# A two-helix minibinder on a HicA family toxin

We began with a methionine: a greasy, flexible side chain exposed on a helix, in a neighborhood crowded with arginines. It belonged to our target, a bacterial HicA family toxin from a type II toxin-antitoxin system. HicA toxins are known for cutting messenger RNA.

Target sequence: MARRFSRKSKDLLKALRRLGYTLHRGRGDHTKVLFIAPCADGSDFKFSFPVDRGEIPEGTFRAMLNQAGGLNEEQLLGALEGTFTETDYRALIASRTRTELLRLTMGRRFRS

Starting binder: QTLAQLLAEFREMLRLARERVADFRRRLRRRRSGEERREDEQNFRMFKSFFQENAELLVSEIAAAAA

The predicted pose of the binder on its target:
Amino acid sequence: MARRFSRKSKDLLKALRRLGYTLHRGRGDHTKVLFIAPCADGSDFKFSFPVDRGEIPEGTFRAMLNQAGGLNEEQLLGALEGTFTETDYRALIASRTRTELLRLTMGRRFRS
Amino acid sequence: QTLAQLLAEFREMLRLARERVADFRRRLRRRRSGEERREDEQNFRMFKSFFQENAELLVSEIAAAAA
Repeated sequence: MARRFSRKSKDLLKALRRLGYTLHRGRGDHTKVLFIAPCADGSDFKFSFPVDRGEIPEGTFRAMLNQAGGLNEEQLLGALEGTFTETDYRALIASRTRTELLRLTMGRRFRS
Repeated sequence: QTLAQLLAEFREMLRLARERVADFRRRLRRRRSGEERREDEQNFRMFKSFFQENAELLVSEIAAAAA
């Protein structure tokens, strides 16, 4: 049985910071997250999205996982627990081409 | 990376973006609850932010490769 990540914005932001994201205040009462890492092509790829305060609807949460490069809930739990680190996340991104990352982030989510 | 490879990646990014816009337009045509509408709008805002940032990066790399 797969464990579920809490869909609270505070928990998500904490996990993302541990993965190397920076947090920026957006307009209104939301936070914009940003991460930049090289992909397999050697070029930088940017991961960015807004996070509203409070509980995150399930469809929005799945979109955030996709826009973070195709993360799953186990990896986010690992970020909180220290078992999936920024180094691990950067390695994951570096194992993918720009085209693969575009499909994961802009396309439909692919099952892990 | 060659200019040709960068252009191919840019075309793929545009293709994916067109599909996301088409999907959003289809969702706008459906009868939806207020919660579903807010979720669709938030998800599209997330896509726009992502597209803008990566389009800027890729355009810059294409310009450099073409120089």

That methionine was M106. On the target's helices, L102 lay near it, with R98 and R103 adding positive charge. A strand offered K46, F45 and F49, and loops supplied the acids D41 and D52.

The starting binder was a minibinder of two helices joined by a short turn. Its M13, L16, F47, F50 and F51 all met M106. Its E9 and E61 formed salt bridges with R98, while E53 did the same with K32 and K46. M46 settled among F49, P50, A63 and M64, and its backbone hydrogen bonded to Q67.

Nothing here was measured at a bench: structures and contacts were computed, and each effect was judged by how a structure prediction model scored the interface. Every candidate was compared with the incumbent, the best design up to that point.

## E53K

The first candidate carried E53K, on the binder's second helix. It scored below the incumbent, so E53 stayed. That glutamate had formed salt bridges with the target's K32 and K46 and rested against K46. The replacement lysine had no reliably predicted position. The likely reason is charge: the mutation put a positive side chain where the target already presented two lysines.

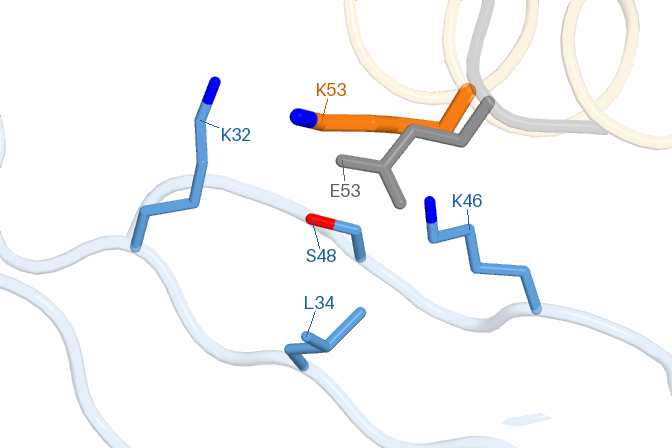
Binder mutation E53K with target residues K32, L34, K46 and S48; the old side chain is gray, the new one orange and the target's residues blue. In every panel, a dashed line is a polar contact in that particular model; some don't hold up in repeat predictions, and the text doesn't count them.

## A17G

Next came A17G, in the middle of helix 1. Predicted affinity was about the same, and the incumbent kept its alanine. A17 had only grazed the target's M106, and G17 did likewise. Elsewhere, E53 lost its salt bridge with K46 in the model. With so small a change at the edge of the contact, a level score was unsurprising.

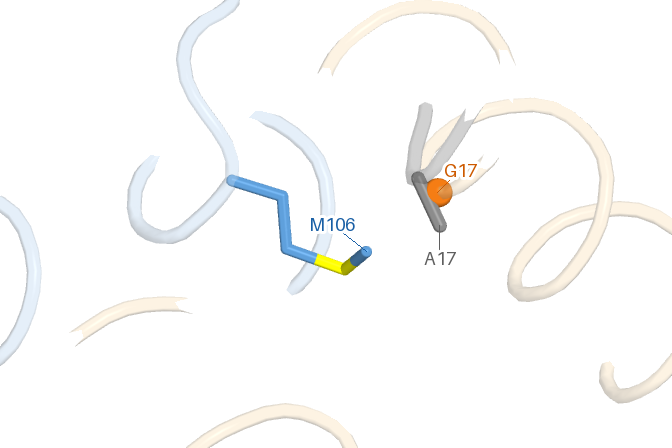
Binder mutation A17G beside target residue M106.

## M13F with L58V

This candidate changed both helices at once, with M13F on the first and L58V on the second. The calculation disfavored the pair, and neither mutation was kept. M13 had packed against L102 and M106, and L58 against R98. Neither new side chain was placed with any certainty. Phenylalanine is more rigid than methionine and valine is smaller than leucine, so either could have disturbed the fit. The pair can't tell us which one did.

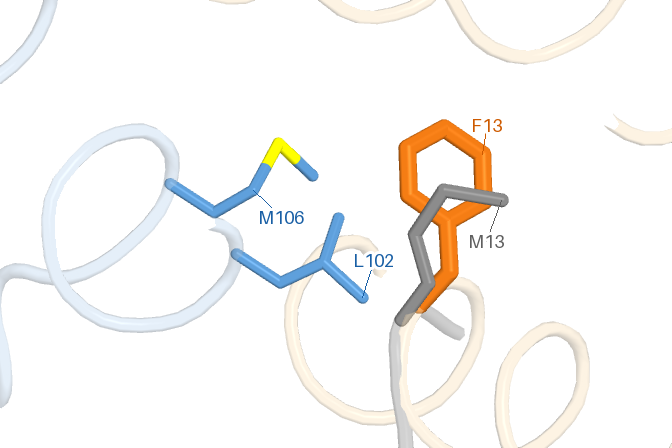
Binder mutation M13F with target residues L102 and M106.

## L58P

Here L58P was made alone, on helix 2. The candidate ranked worse than the incumbent, and leucine remained. L58 had been lying against the target's R98, but the model gave no dependable position for P58. Proline fits poorly inside a helix, so the mutation probably disturbed the binder's own shape as well as removing leucine's bulk.

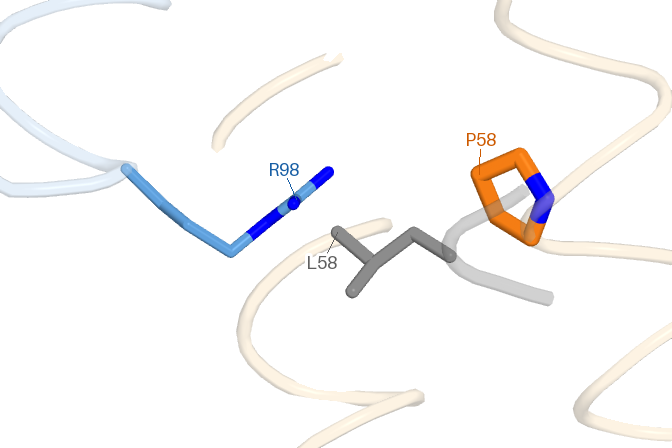
Binder mutation L58P with target residue R98.

## E9D

On helix 1, the candidate carried E9D, which kept the negative charge and shortened the side chain. Predicted affinity increased, and D9 entered the incumbent. The listed contacts were the same before and after: a salt bridge and packing with R98, and an uncomfortable closeness to the target's own acid, D41. The contacts therefore don't explain the gain. The shorter acid may simply have fitted better.

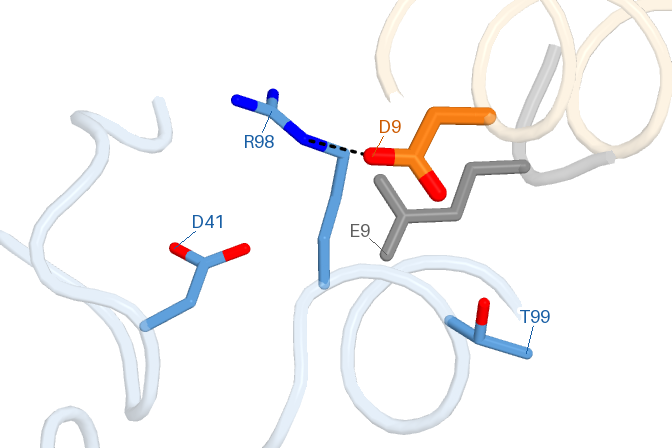
Binder mutation E9D with target residues D41, R98 and T99.

## L58W

Back at position 58, this candidate tried L58W. It scored below the incumbent, and L58 stayed once more. The leucine had packed on R98; the tryptophan's position could not be predicted with confidence. An aromatic ring can sit well against an arginine, so chemistry alone didn't rule it out. Its much greater size is the simplest suspect.

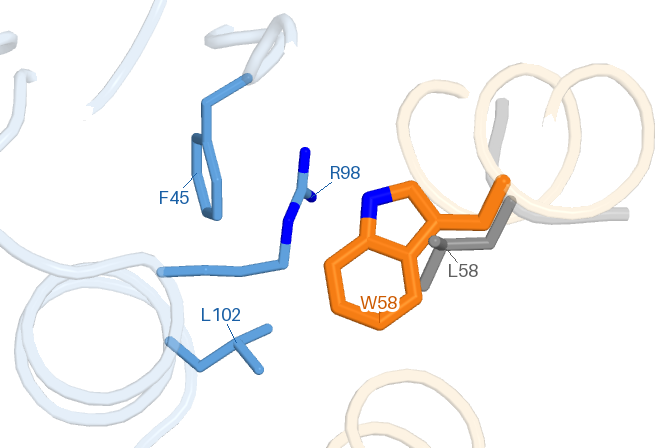
Binder mutation L58W with target residues F45, R98 and L102.

## N43Q

The next candidate carried N43Q, on helix 2 facing the target's T60. The calculation favored it, and Q43 was carried forward. N43 had hydrogen bonded to T60. In this model Q43 packed against T60 instead, with no hydrogen bond listed. Glutamine keeps the same polar group on a longer chain, so the extra length may have improved the packing.

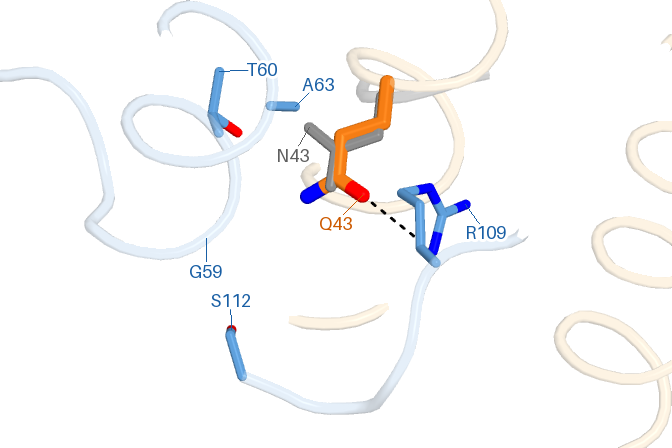
Binder mutation N43Q with target residues G59, T60, A63, R109 and S112.

## Q1F

At the binder's first residue, in a loop, the mutation was Q1F. Predicted affinity decreased, and the incumbent kept glutamine. Q1 had packed on the target's D41, whereas F1 made only slight contact with it. A greasy ring gains little beside a charged aspartate, which probably suits a polar partner better.

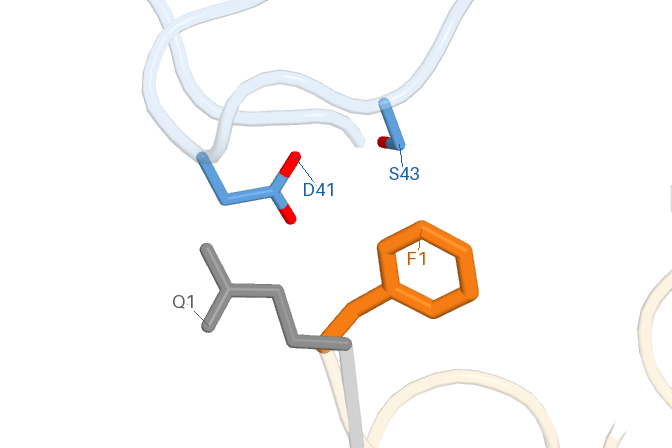
Binder mutation Q1F with target residues D41 and S43.

## F10Y

This candidate carried F10Y, on helix 1. It scored level with the incumbent, and phenylalanine stayed. Neither F10 nor Y10 had a steady contact with the target. Q1's packing on D41 disappeared from the model, without a clear change in score. Adding a hydroxyl group away from the interface seems to have mattered little.

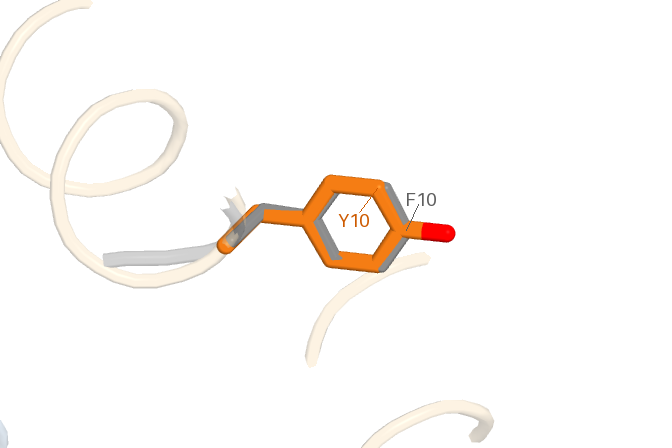
Binder mutation F10Y, with no target residue close enough to be drawn.

## R27K with L57K

Two mutations came together here: R27K on helix 1 and L57K on helix 2. The candidate was disfavored by the calculation, and both original residues remained. R27 had packed on the target's R109 despite the matching charges; K27 had no steady contact. At the other site, both L57 and K57 lay against D44. The loss of arginine's broader side chain at 27 may have contributed, but the two effects were never separated.

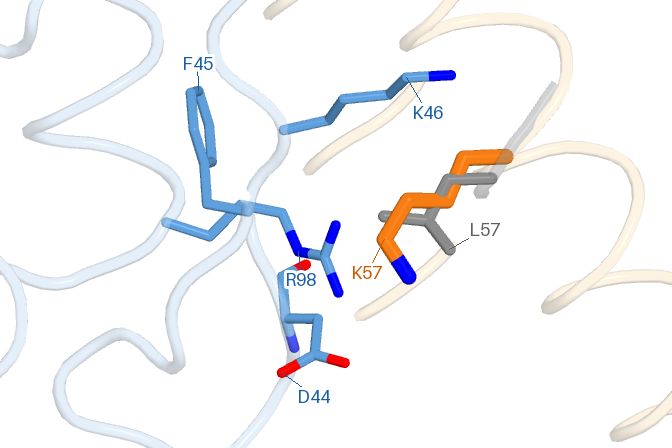
Binder mutation L57K with target residues D44, F45, K46 and R98.

## Q42F

On helix 2, beside Q43, the candidate introduced Q42F. It scored above the incumbent, and F42 was kept. Q42 had made only light contact with D52 and T60. F42 packed on both, and on P50 and M64 too, while the neighboring Q43 gained a hydrogen bond to T60. The likely reason is that a large aromatic side chain could cover the nonpolar surface of P50 and M64.

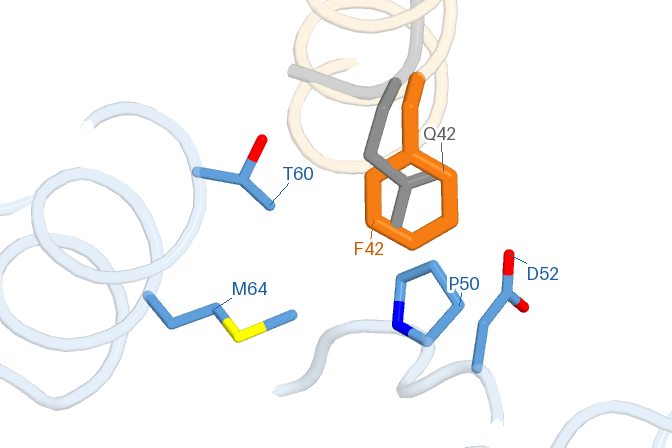
Binder mutation Q42F with target residues P50, D52, T60 and M64.

## E35R

The mutation here was E35R, near the start of helix 2. Its score matched the incumbent's, give or take, so E35 stayed. This was a complete reversal of charge, yet neither side chain had a steady contact with the target. Distance from the interface probably made the prediction insensitive to it.

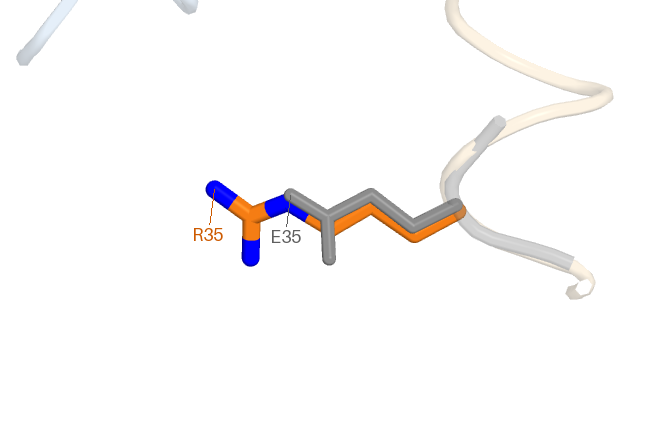
Binder mutation E35R, with no target residue close enough to be drawn.

## A4P with E36R

This candidate paired A4P, near the start of helix 1, with E36R, near the start of helix 2. Predicted affinity increased, and both mutations joined the incumbent. None of the old or new side chains touched the target steadily. Farther along helix 2, L57 gained packing on F45 and K46. How the pair produced that isn't visible in the contacts, and neither mutation can claim the gain by itself.

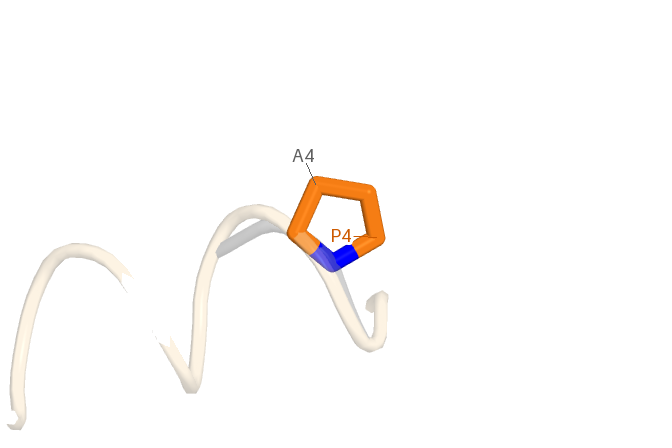
Binder mutation A4P, with no target residue close enough to be drawn.

## F50G

In the middle of helix 2, the candidate carried F50G. The calculation favored it, and G50 was carried forward. F50 had packed on F45, Q67, T105 and M106; G50 merely grazed S48, Q67 and M106. So the local change was a loss of contact. Elsewhere, R27's side chain hydrogen bonded to the backbone of R109, F42 packed on M64, and R45 packed on P50. Against that, L16 lost its packing on M106 and E53 its hydrogen bond to S48. Perhaps removing a bulky ring let the rest settle better, but the contacts don't prove it.

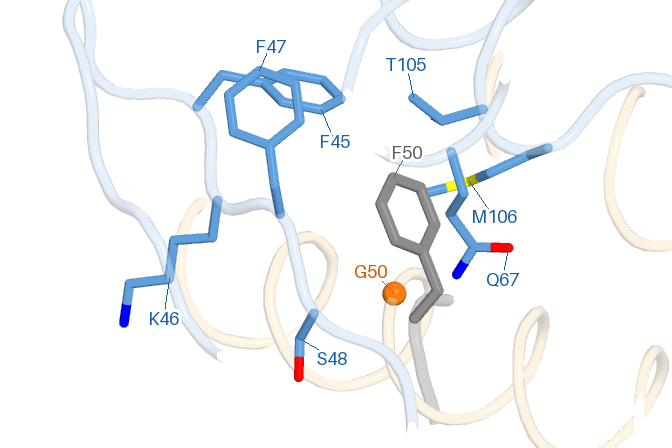
Binder mutation F50G with target residues F45, K46, F47, S48, Q67, T105 and M106.

## D9L

We returned to position 9 with D9L. Predicted affinity was essentially unchanged, and aspartate stayed. D9 had packed on R98, formed a salt bridge with it and hydrogen bonded to T99. L9 kept only the packing. L58's contact with R98 and R27's hydrogen bond to the backbone of R109 also went missing. Leucine cannot replace the lost charge, but its packing may have offset part of that loss.

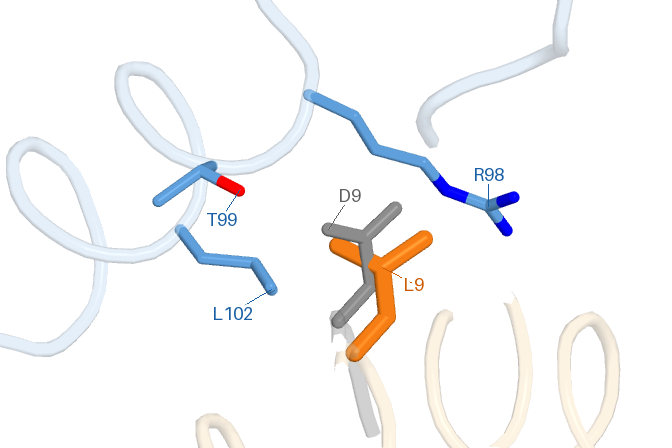
Binder mutation D9L with target residues R98, T99 and L102.

## Q1N

At the first residue again, this candidate carried Q1N. It came out level with the incumbent, which kept Q1. By now Q1 was hydrogen bonded to D41, while N1 only brushed D41 and S43. Asparagine is shorter but still polar, which may be why the score held.

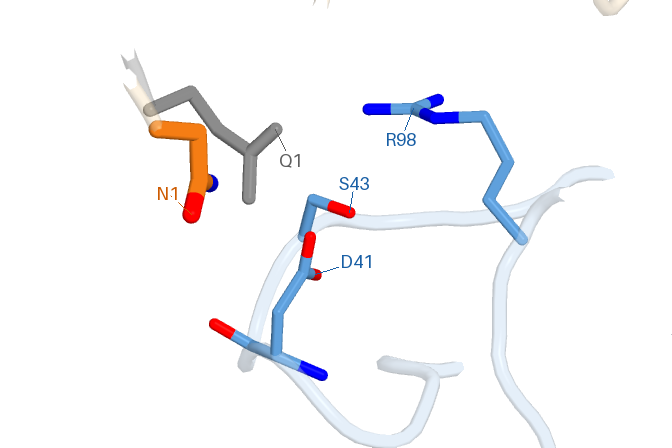
Binder mutation Q1N with target residues D41, S43 and R98.

## R30Q

Near the end of helix 1, the mutation was R30Q. The calculation saw no clear difference, and arginine remained. Neither R30 nor Q30 held a steady contact with the target. Removing a positive charge there probably had little effect because the side chain wasn't engaged.

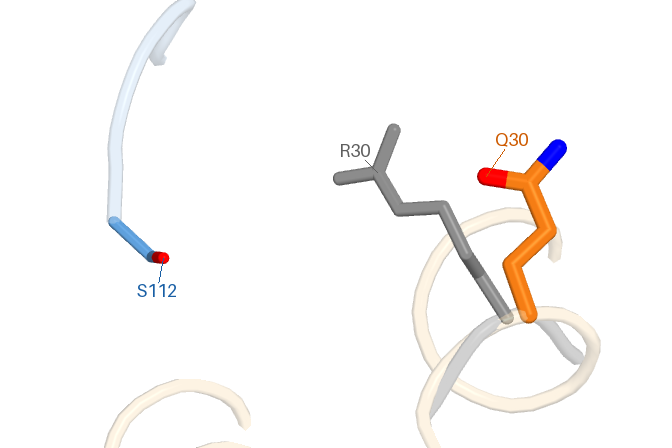
Binder mutation R30Q with target residue S112.

## D9E

This candidate carried D9E, restoring the starting residue in a binder that had since changed elsewhere. The two scored about the same, and D9 stayed. E9 retained the packing and salt bridge with R98 but lost the hydrogen bond to T99, and it again sat near the like-charged D41. Q1 gained packing on D41, while N54 lost its packing on M106. Both acids could pair with R98, which fits the similar scores.

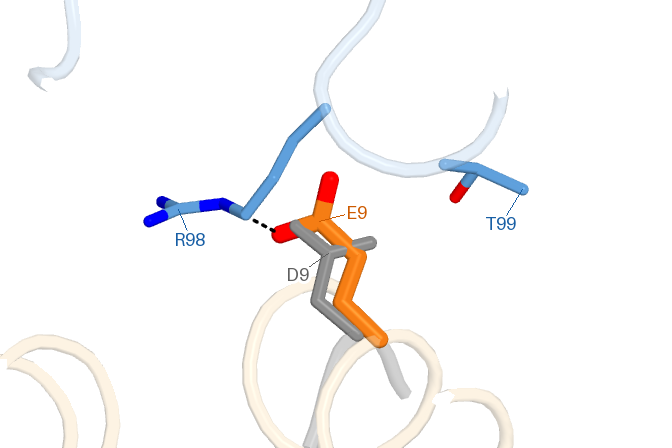
Binder mutation D9E with target residues R98 and T99.

## R20V

On helix 1, the candidate carried R20V. Its score was no clear improvement or decline, and the incumbent kept R20. That arginine had been close to the target's R109, a pairing of like charges. V20 packed on F110 instead, and L16, D23 and R27 gained packing on M106 or F110. Yet D23 lost its contact with R108, and R27 its hydrogen bond to the backbone of R109. These gains and losses may have roughly balanced.

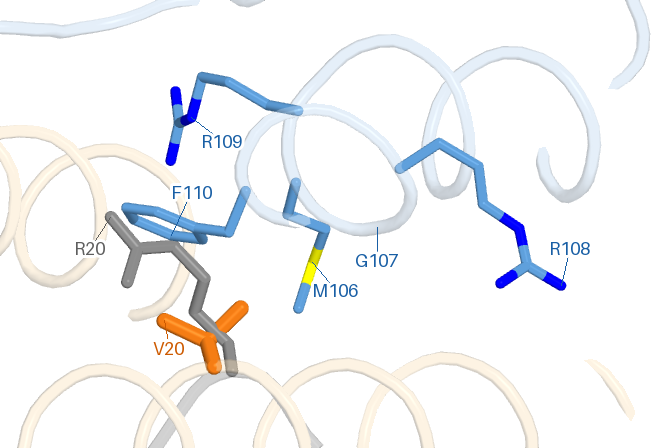
Binder mutation R20V with target residues M106, G107, R108, R109 and F110.

## The design that remained

The overall best was the incumbent carrying A4P, E9D, E36R, Q42F, N43Q and F50G. It scored far above the starting binder, though whether it really binds is unknown.

Final binder: QTLPQLLADFREMLRLARERVADFRRRLRRRRSGERRREDEFQFRMFKSGFQENAELLVSEIAAAAA

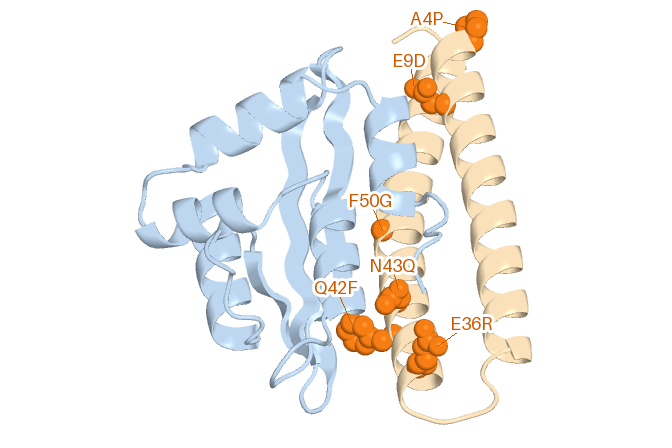
The whole final complex, with the target pale blue, the binder pale orange and the side chains that differ from the start shown as orange spheres.

## What this target wants from a binder

The predictions favored a binder that answered each patch of the target in kind. Around L102 and M106, the final model used nonpolar side chains: M13 and L16 on helix 1, and F47 on helix 2. Only M13 was tested, and only alongside L58V, so its own importance is unsettled. More bulk wasn't always better, since glycine was favored over phenylalanine at position 50.

Near P50, T60 and M64, the predictions favored a large aromatic side chain at 42 and a longer polar one at 43. M46 lay in the same region throughout, but was never varied.

Charge mattered most clearly at position 53. An acid there suited K32 and K46, and lysine was disfavored. Position 9 was subtler. Aspartate was favored over glutamate in the starting binder, but later aspartate, glutamate and leucine scored about alike, so a salt bridge with R98 looked useful rather than essential. E61 also paired with R98, which may have softened the change.

Leucine was the best choice tried at 58, against R98. Proline and tryptophan were each disfavored, and valine was tested only in a losing pair. At position 1, near D41, glutamine and asparagine scored alike, while phenylalanine was disfavored.

Beside R108 and R109, the picture stayed open. R20 could become valine without a clear change, while R27K lost only in company with L57K. Positions 10, 17, 30 and 35 tolerated the mutations tried, as might be expected where contact was slight or absent. The gain from A4P and E36R belongs to the pair until each is tested alone.

For a next design, then, the predictions favor keeping the acid at 53, the leucine at 58 and the aromatic at 42. They advise against placing positive charge opposite K32 and K46, a greasy ring beside D41, or extra bulk at positions 50 and 58.